# Designing a minibinder against a CENP-V/GFA protein

An isoleucine sits on a target loop between a proline and a tyrosine, with several hydrophobic binder side chains gathered around it. The target is a CENP-V/GFA domain-containing protein from Gammaproteobacteria, and the binder is a helical, 69-residue miniprotein.

Target sequence: MRYIGSCHCQKIKFACEFELKQPTICNCSYCTKRHTILHIVDEIKIYEGKKDLTSYTFNKMKGVHHFCKHCGIFIYSIPPEPIYPYAISLCTLDKCDWEHLPLFHFEGRSL

Starting binder: QSILERVQRLIRRLERLIRRASPRKRRKFQRILFKTKVLEFAVQQGLRRKYAERVLRRFQREVERVIAQ

This is the structural model for those sequences.
């Protein structure tokens, strides 16, 4: 299925195509502070506001977290090792019915 | 055999290797195990088979390198 998403201030608009399977909460040190509902996707297309994205990395992990530089909303991340291409926030998607699915709790801290 | 089953088999192999490893090799195997569990999760999220196979082969080679040390 194709989904459209945006940040809160609407400057960033993006599209992704995936089958919704497991809405996910991660308990790693960054995710516990940022807190969002994640899903892995193969591709993401930023069709508006690419210049309004900024990024955060920490330590030598080299994972990259992209968010809106104006309103701070997380959009997508790229992992430090390309085990998967992208993770997105399901909370930013229009008409995405993830709330009716059970949450999967990923142990990012203890693995 | 499905890609998920292949990933889970590597997880079980790593768990066995960790139990017998020296402290130095154990840390290296534990790192690969963590990454392989991330791959398992990604496959459960619908990661494409070709992508998952490339990553799995890379992790299998990493395991063999640690064994050979």
């Amino acid at each position: 299925m194709r989904y459209i998403g945006s940040c809160h201030c609407q400057k960033i608009k993006f599209a992704c195509e995936f089958e919704l399977k497991q809405p996910t909460i991660c308990n790693c040190s960054y995710c516990t502070k940022r807190h969002t509902i994640l899903h892995i996707v193969d591709e993401i297309k930023i069709y508006e506001g690419k210049k309004d994205l900024t990024s955060y990395t920490f330590n030598k992990m080299k994972g990259v977290h992209h968010f809106c530089k104006h309103c701070g909303i997380f959009i997508y991340s790229i992992p430090p090792e390309p085990i998967y291409p992208y993770a997105i926030s399901l909370c930013t998607l229009d008409k995405c019915d993830w709330e009716h699915l059970p949450l999967f709790h990923f142990e990012g801290r203890s693995l | 055999q499905s890609i998920l089953e292949r990933v889970q088999r590597l997880i079980r192999r790593l768990e066995r290797l960790i139990r017998r490893a020296s402290p130095r090799k154990r840390r290296k195997f534990q790192r690969i195990l963590f990454k392989t569990k991330v791959l398992e999760f990604a496959v459960q999220q619908g990661l494409r088979r070709k992508y998952a196979e490339r990553v799995l082969r890379r992790f299998q080679r990493e395991v063999e390198r640690v064994i050979a040390q």

Nothing here was measured: all structures and effects on binding are computed. Each design is compared with the parent, the best design so far. Mutated residues are always the binder's, and the partners they contact are the target's.

## F34M+A42S+Y51M

Problem: In helix 2, F34 touches target L111 and A42 touches Y84. In helix 3, Y51 lies against Y84 and P85 and hydrogen-bonds to the P82 backbone. Is F34M+A42S+Y51M predicted to strengthen or weaken binding?

Solution: To weaken it, so the parent stays. M34 and M51 keep the packing partners, but the hydrogen bond goes and S42 only grazes Y84. Looser packing may matter, though no one mutation can be blamed.

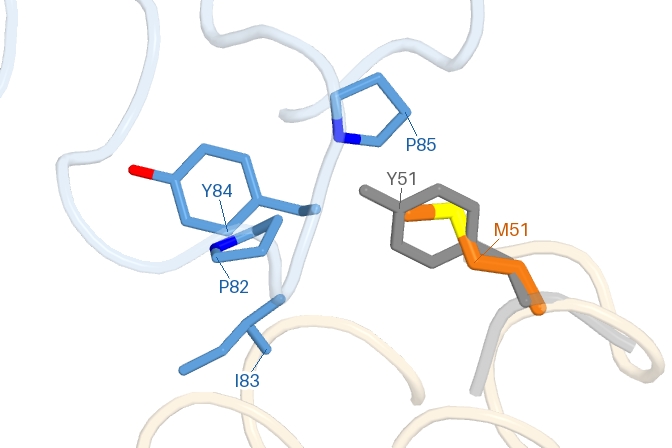
Y51M beside target P82, I83, Y84 and P85, with the old side chain gray, the new one orange and target residues blue. These views use one predicted model apiece and draw its polar contacts as dashes; some don't hold up in repeat predictions, and the text doesn't count them.

## F41H

Problem: F41, in helix 2, rests against target T24, I40, F104 and F106. How does F41H bind compared with the parent?

Solution: More tightly, by prediction, and it becomes the parent. H41 gives up I40, keeps the others and hydrogen-bonds to Q22. A polar ring probably suits this boundary between aromatic and polar surface.

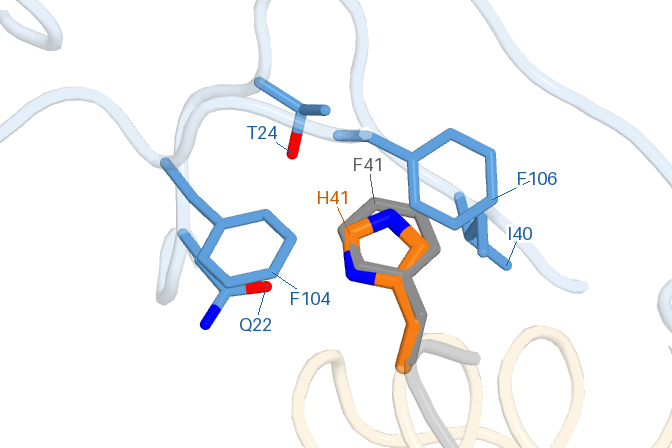
F41H with target Q22, T24, I40, F104 and F106.

## F34L+R48E

Problem: F34 touches target L111, and loop residue R48 forms a salt bridge with D42. Should F34L+R48E be kept?

Solution: No; predicted binding falls sharply, and no reliable complex emerges. Placing glutamate beside the acidic D42 is the likelier cause, though F34L may contribute.

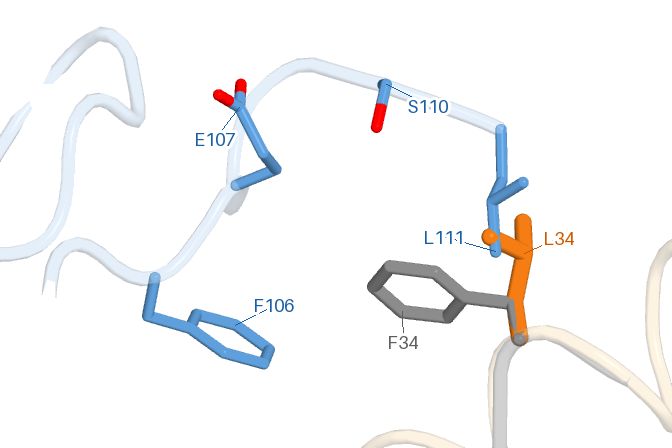
F34L, laid onto the parent's pose, with target F106, E107, S110 and L111.

## L47I

Problem: L47, in the binder's loop, leans on target Y84. Is binding gained or reduced with L47I?

Solution: Gained, by prediction, and L47I is carried forward. I47 itself only brushes the target, but binder R48 adds a backbone hydrogen bond to target D42 and a salt bridge with E43. Branching near the backbone may help shape the loop.

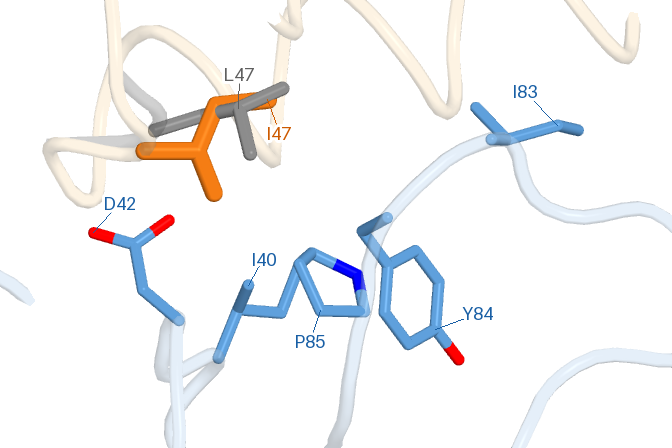
L47I with target I40, D42, I83, Y84 and P85.

## Q45N

Problem: Q45, in helix 2, hydrogen-bonds to target Q22, T24 and the I40 backbone, and touches H39. Is Q45N predicted to strengthen or weaken binding?

Solution: Neither; predicted binding stays about the same, and the parent stands. The shorter amide loses T24 and I40 but bonds to Q22 and H39 and touches K21, apparently an even trade.

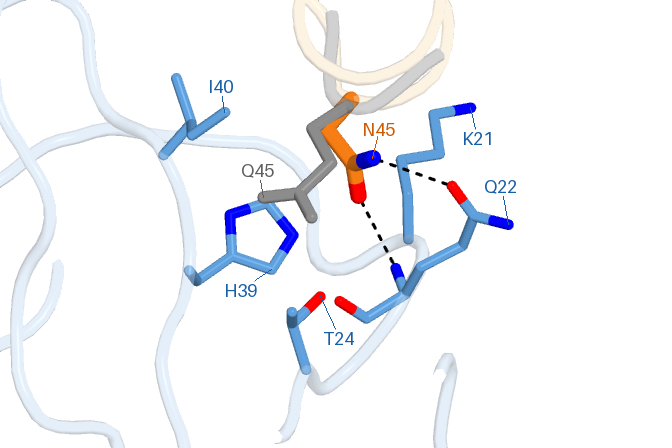
Q45N with target K21, Q22, T24, H39 and I40.

## Q45N+Y51F+E62R

Problem: Q45 bonds to target Q22, T24 and I40, and Y51 to the P82 backbone. E62, in helix 3, sits near the like-charged E81. How does Q45N+Y51F+E62R compare with the parent?

Solution: It is predicted to bind more tightly, and all three mutations are kept. N45 again bonds to Q22 and H39. F51 loses its hydrogen bond but adds I83 to its packing, and R62 turns repulsion into a salt bridge with E81. Since Q45N alone was neutral, the gain probably involves one or both of the others.

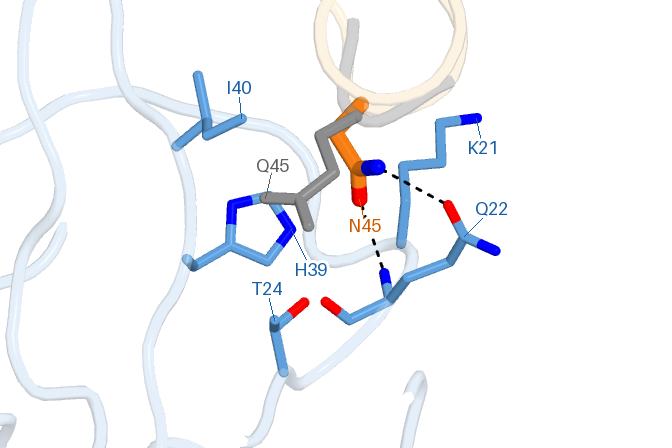
Q45N in the triple mutant, with target K21, Q22, T24, H39 and I40.

## F34Y+K35P

Problem: F34 now touches target E107, S110 and L111. Its helix 2 neighbor K35 pairs with E81 and lies against I83. Should F34Y+K35P be kept?

Solution: No; it seems to undermine modelled binding. Y34 loses E107, while P35 loses the salt bridge and scarcely reaches I83. Proline also tends to disrupt helices, making it the likelier cause.

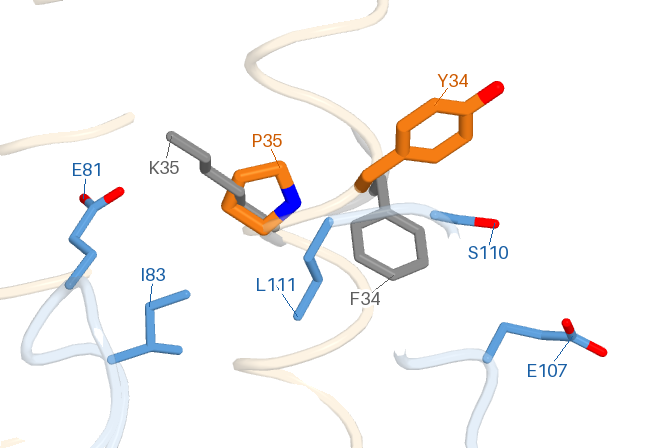
F34Y+K35P with target E81, I83, E107, S110 and L111.

## Q44E+N45Q+R62Q

Problem: Q44, in helix 2, skims target K21 and Q22. N45 bonds to Q22 and H39, and R62 pairs with E81. Is binding gained or reduced with Q44E+N45Q+R62Q?

Solution: Reduced, by prediction, so the parent stays. E44 remains peripheral, Q45 regains T24 and I40, and Q62 offers E81 only a hydrogen bond. Lost charge pairing may explain the drop, but the mutations cannot be separated.

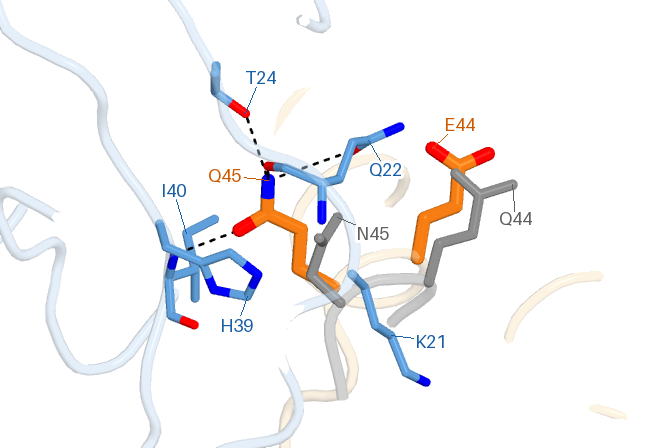
N45Q and Q44E with target K21, Q22, T24, H39 and I40.

## I47L

Problem: I47 makes only glancing contact with target I40, D42 and I83 through P85. Is I47L predicted to strengthen or weaken binding?

Solution: To weaken it, so isoleucine stays. L47 regains contact with Y84, but binder H41 loses its bond to target Q22. Position 47 again seems to act indirectly.

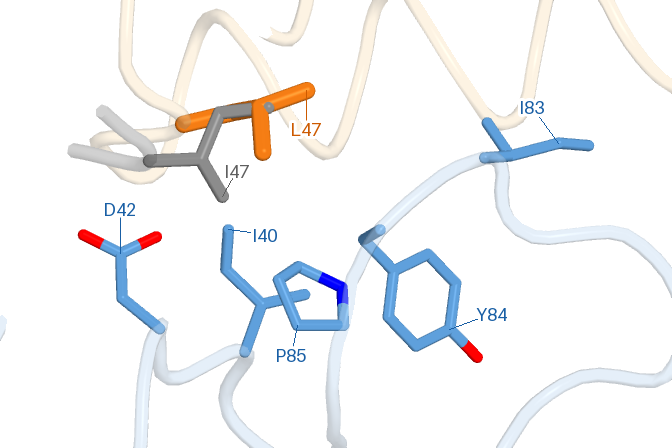
I47L with target I40, D42, I83, Y84 and P85.

## F34I+V38I+F51M

Problem: F34 touches target E107, S110 and L111. V38, in helix 2, meets I83, Y84 and F106, and F51 covers P82 through P85. How does F34I+V38I+F51M compare with the parent?

Solution: Predicted binding is about equal, and the parent stays. I34 keeps only L111, I38 adds L111, and M51 loses I83. These hydrophobic swaps may be tolerated individually or may offset one another.

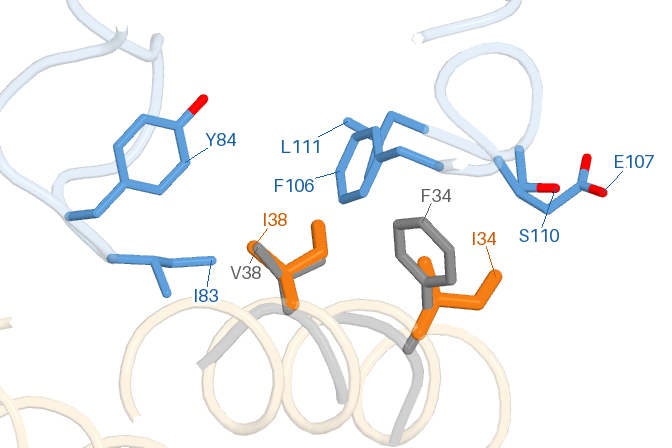
V38I and F34I with target I83, Y84, F106, E107, S110 and L111.

## Q44Y+N45D+I47K

Problem: Q44 and I47 touch the target lightly, while N45, between them, bonds to Q22 and H39. Should Q44Y+N45D+I47K be kept?

Solution: No; predicted binding drops steeply. Y44 reaches Q22, but D45 loses its hydrogen bonds and K47 only brushes E19. Binder R48 also loses its backbone bond to target D42. The broken polar network is a plausible cause.

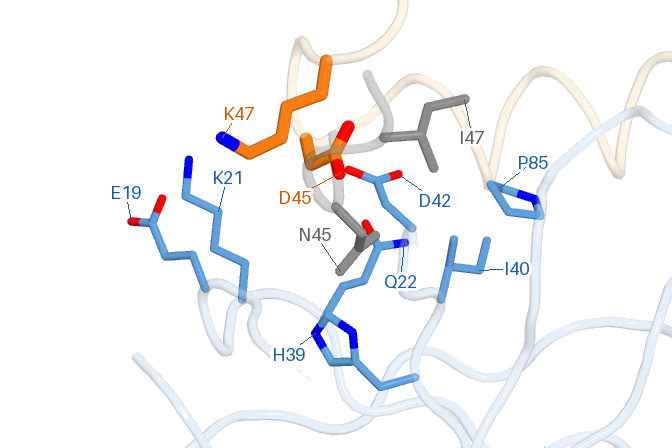
N45D and I47K with target E19, K21, Q22, H39, I40, D42 and P85.

## V38I+N45D+F51I

Problem: V38 and F51 both meet target I83 and Y84, and N45 bonds to Q22 and H39. Is binding gained or reduced with V38I+N45D+F51I?

Solution: Greatly reduced, by prediction, with no dependable placement of the binder. The parent stays. V38I appeared earlier in a neutral design, so suspicion falls more on N45D or F51I.

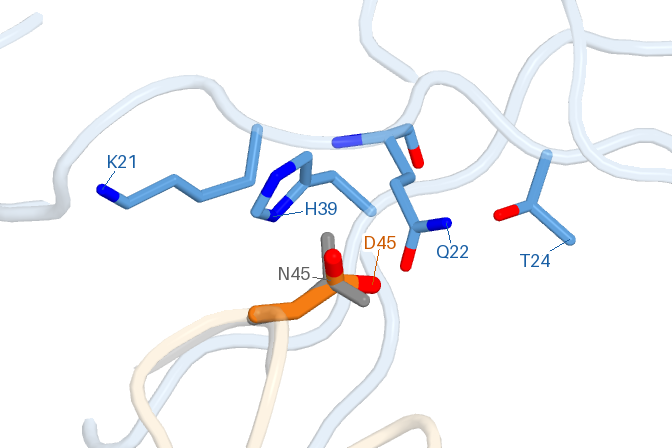
N45D, laid onto the parent's pose, with target K21, Q22, T24 and H39.

## K35W

Problem: K35 pairs with target E81 and rests against I83. Is K35W predicted to strengthen or weaken binding?

Solution: To weaken it greatly, so lysine stays. W35 touches P80, E81, I83 and L111 but cannot form the salt bridge. As with proline here, the missing positive charge may matter, and broader contact does not compensate.

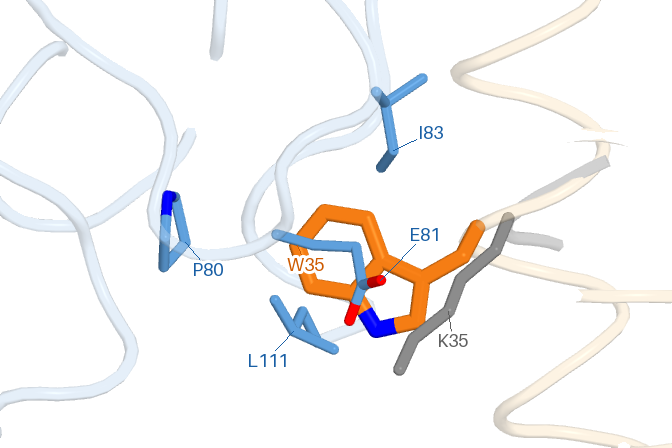
K35W with target P80, E81, I83 and L111.

## F34R+T36V

Problem: F34 touches target E107, S110 and L111, while T36, also in helix 2, has no lasting partner. How does F34R+T36V compare with the parent?

Solution: It is predicted to bind more tightly and becomes the parent. R34 hydrogen-bonds to the S110 backbone, and binder V38 picks up target L111. V36 stays out of the interface. The new bond may help, but an indirect effect of valine cannot be excluded.

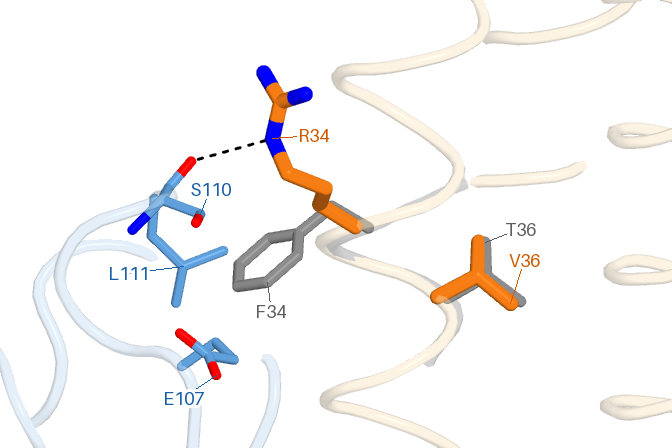
F34R+T36V with target E107, S110 and L111.

## V55A

Problem: V55, in helix 3, sits against target I83. Should V55A be kept?

Solution: No; it seems to undermine modelled binding. A55 hardly reaches I83, and binder R58 loses its salt bridge with target E81. Alanine is probably too small to fill this space.

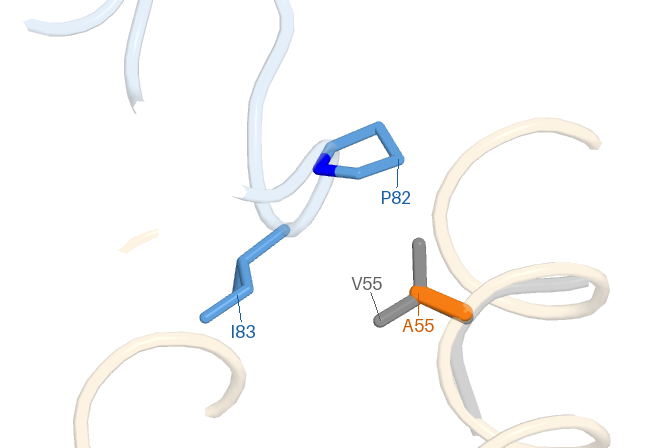
V55A with target P82 and I83.

## N45D

Problem: N45 hydrogen-bonds to target H39 and to both the side chain and backbone of Q22. Is binding gained or reduced with N45D?

Solution: Sharply reduced, by prediction, with no credible complex, so asparagine stays. Aspartate is similar in size, but it is charged and its side chain cannot donate hydrogen bonds. That probably also contributed to both earlier losses involving N45D.

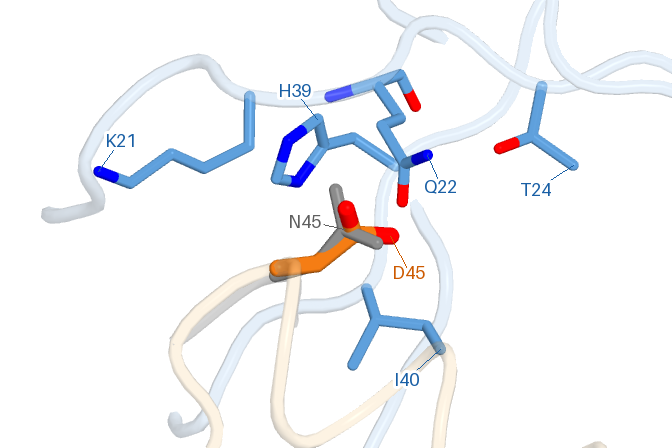
N45D, laid onto the parent's pose, with target K21, Q22, T24, H39 and I40.

## F59Y

Problem: F59, in helix 3, lies against target E81 and I83. Is F59Y predicted to strengthen or weaken binding?

Solution: To weaken it, so phenylalanine stays. Y59 keeps both contacts and adds a hydrogen bond to E81, so the contacts do not explain the loss.

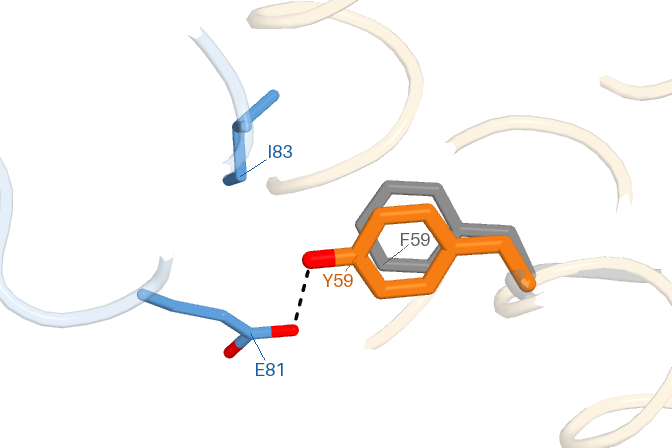
F59Y with target E81 and I83.

## What this target wants

The best design carries F34R+T36V+F41H+Q45N+L47I+Y51F+E62R. It is predicted to bind far better than the starting design, with a confidently modelled interface.

Final binder: QSILERVQRLIRRLERLIRRASPRKRRKFQRILRKVKVLEHAVQNGIRRKFAERVLRRFQRRVERVIAQ

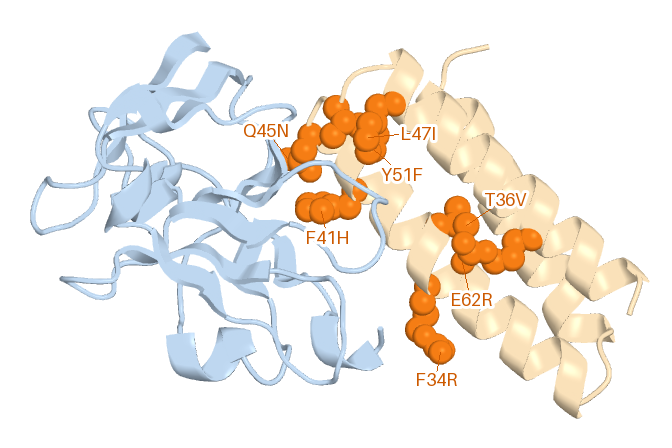
The final complex, with the target pale blue, the binder pale orange and side chains that differ from the start as orange spheres.

The predictions favor hydrophobic cover for target I83 and Y84, supplied by binder V38, L39, F51, V55 and F59. They favor positive charge facing the acidic residues: binder K35, R58 and R62 around target E81, and binder R48 beside target D42 and E43.

Near target Q22, they favor histidine at binder position 41 and a neutral amide at 45. Isoleucine is preferred to leucine at 47. Arginine at 34 reaches the target S110 backbone, though its benefit is seen only together with T36V.

The predictions argue most clearly against aspartate at binder position 45 and tryptophan at 35, followed by alanine at 55 and tyrosine at 59. Proline at 35 and glutamate at 48 also look unfavorable, though neither was tried alone.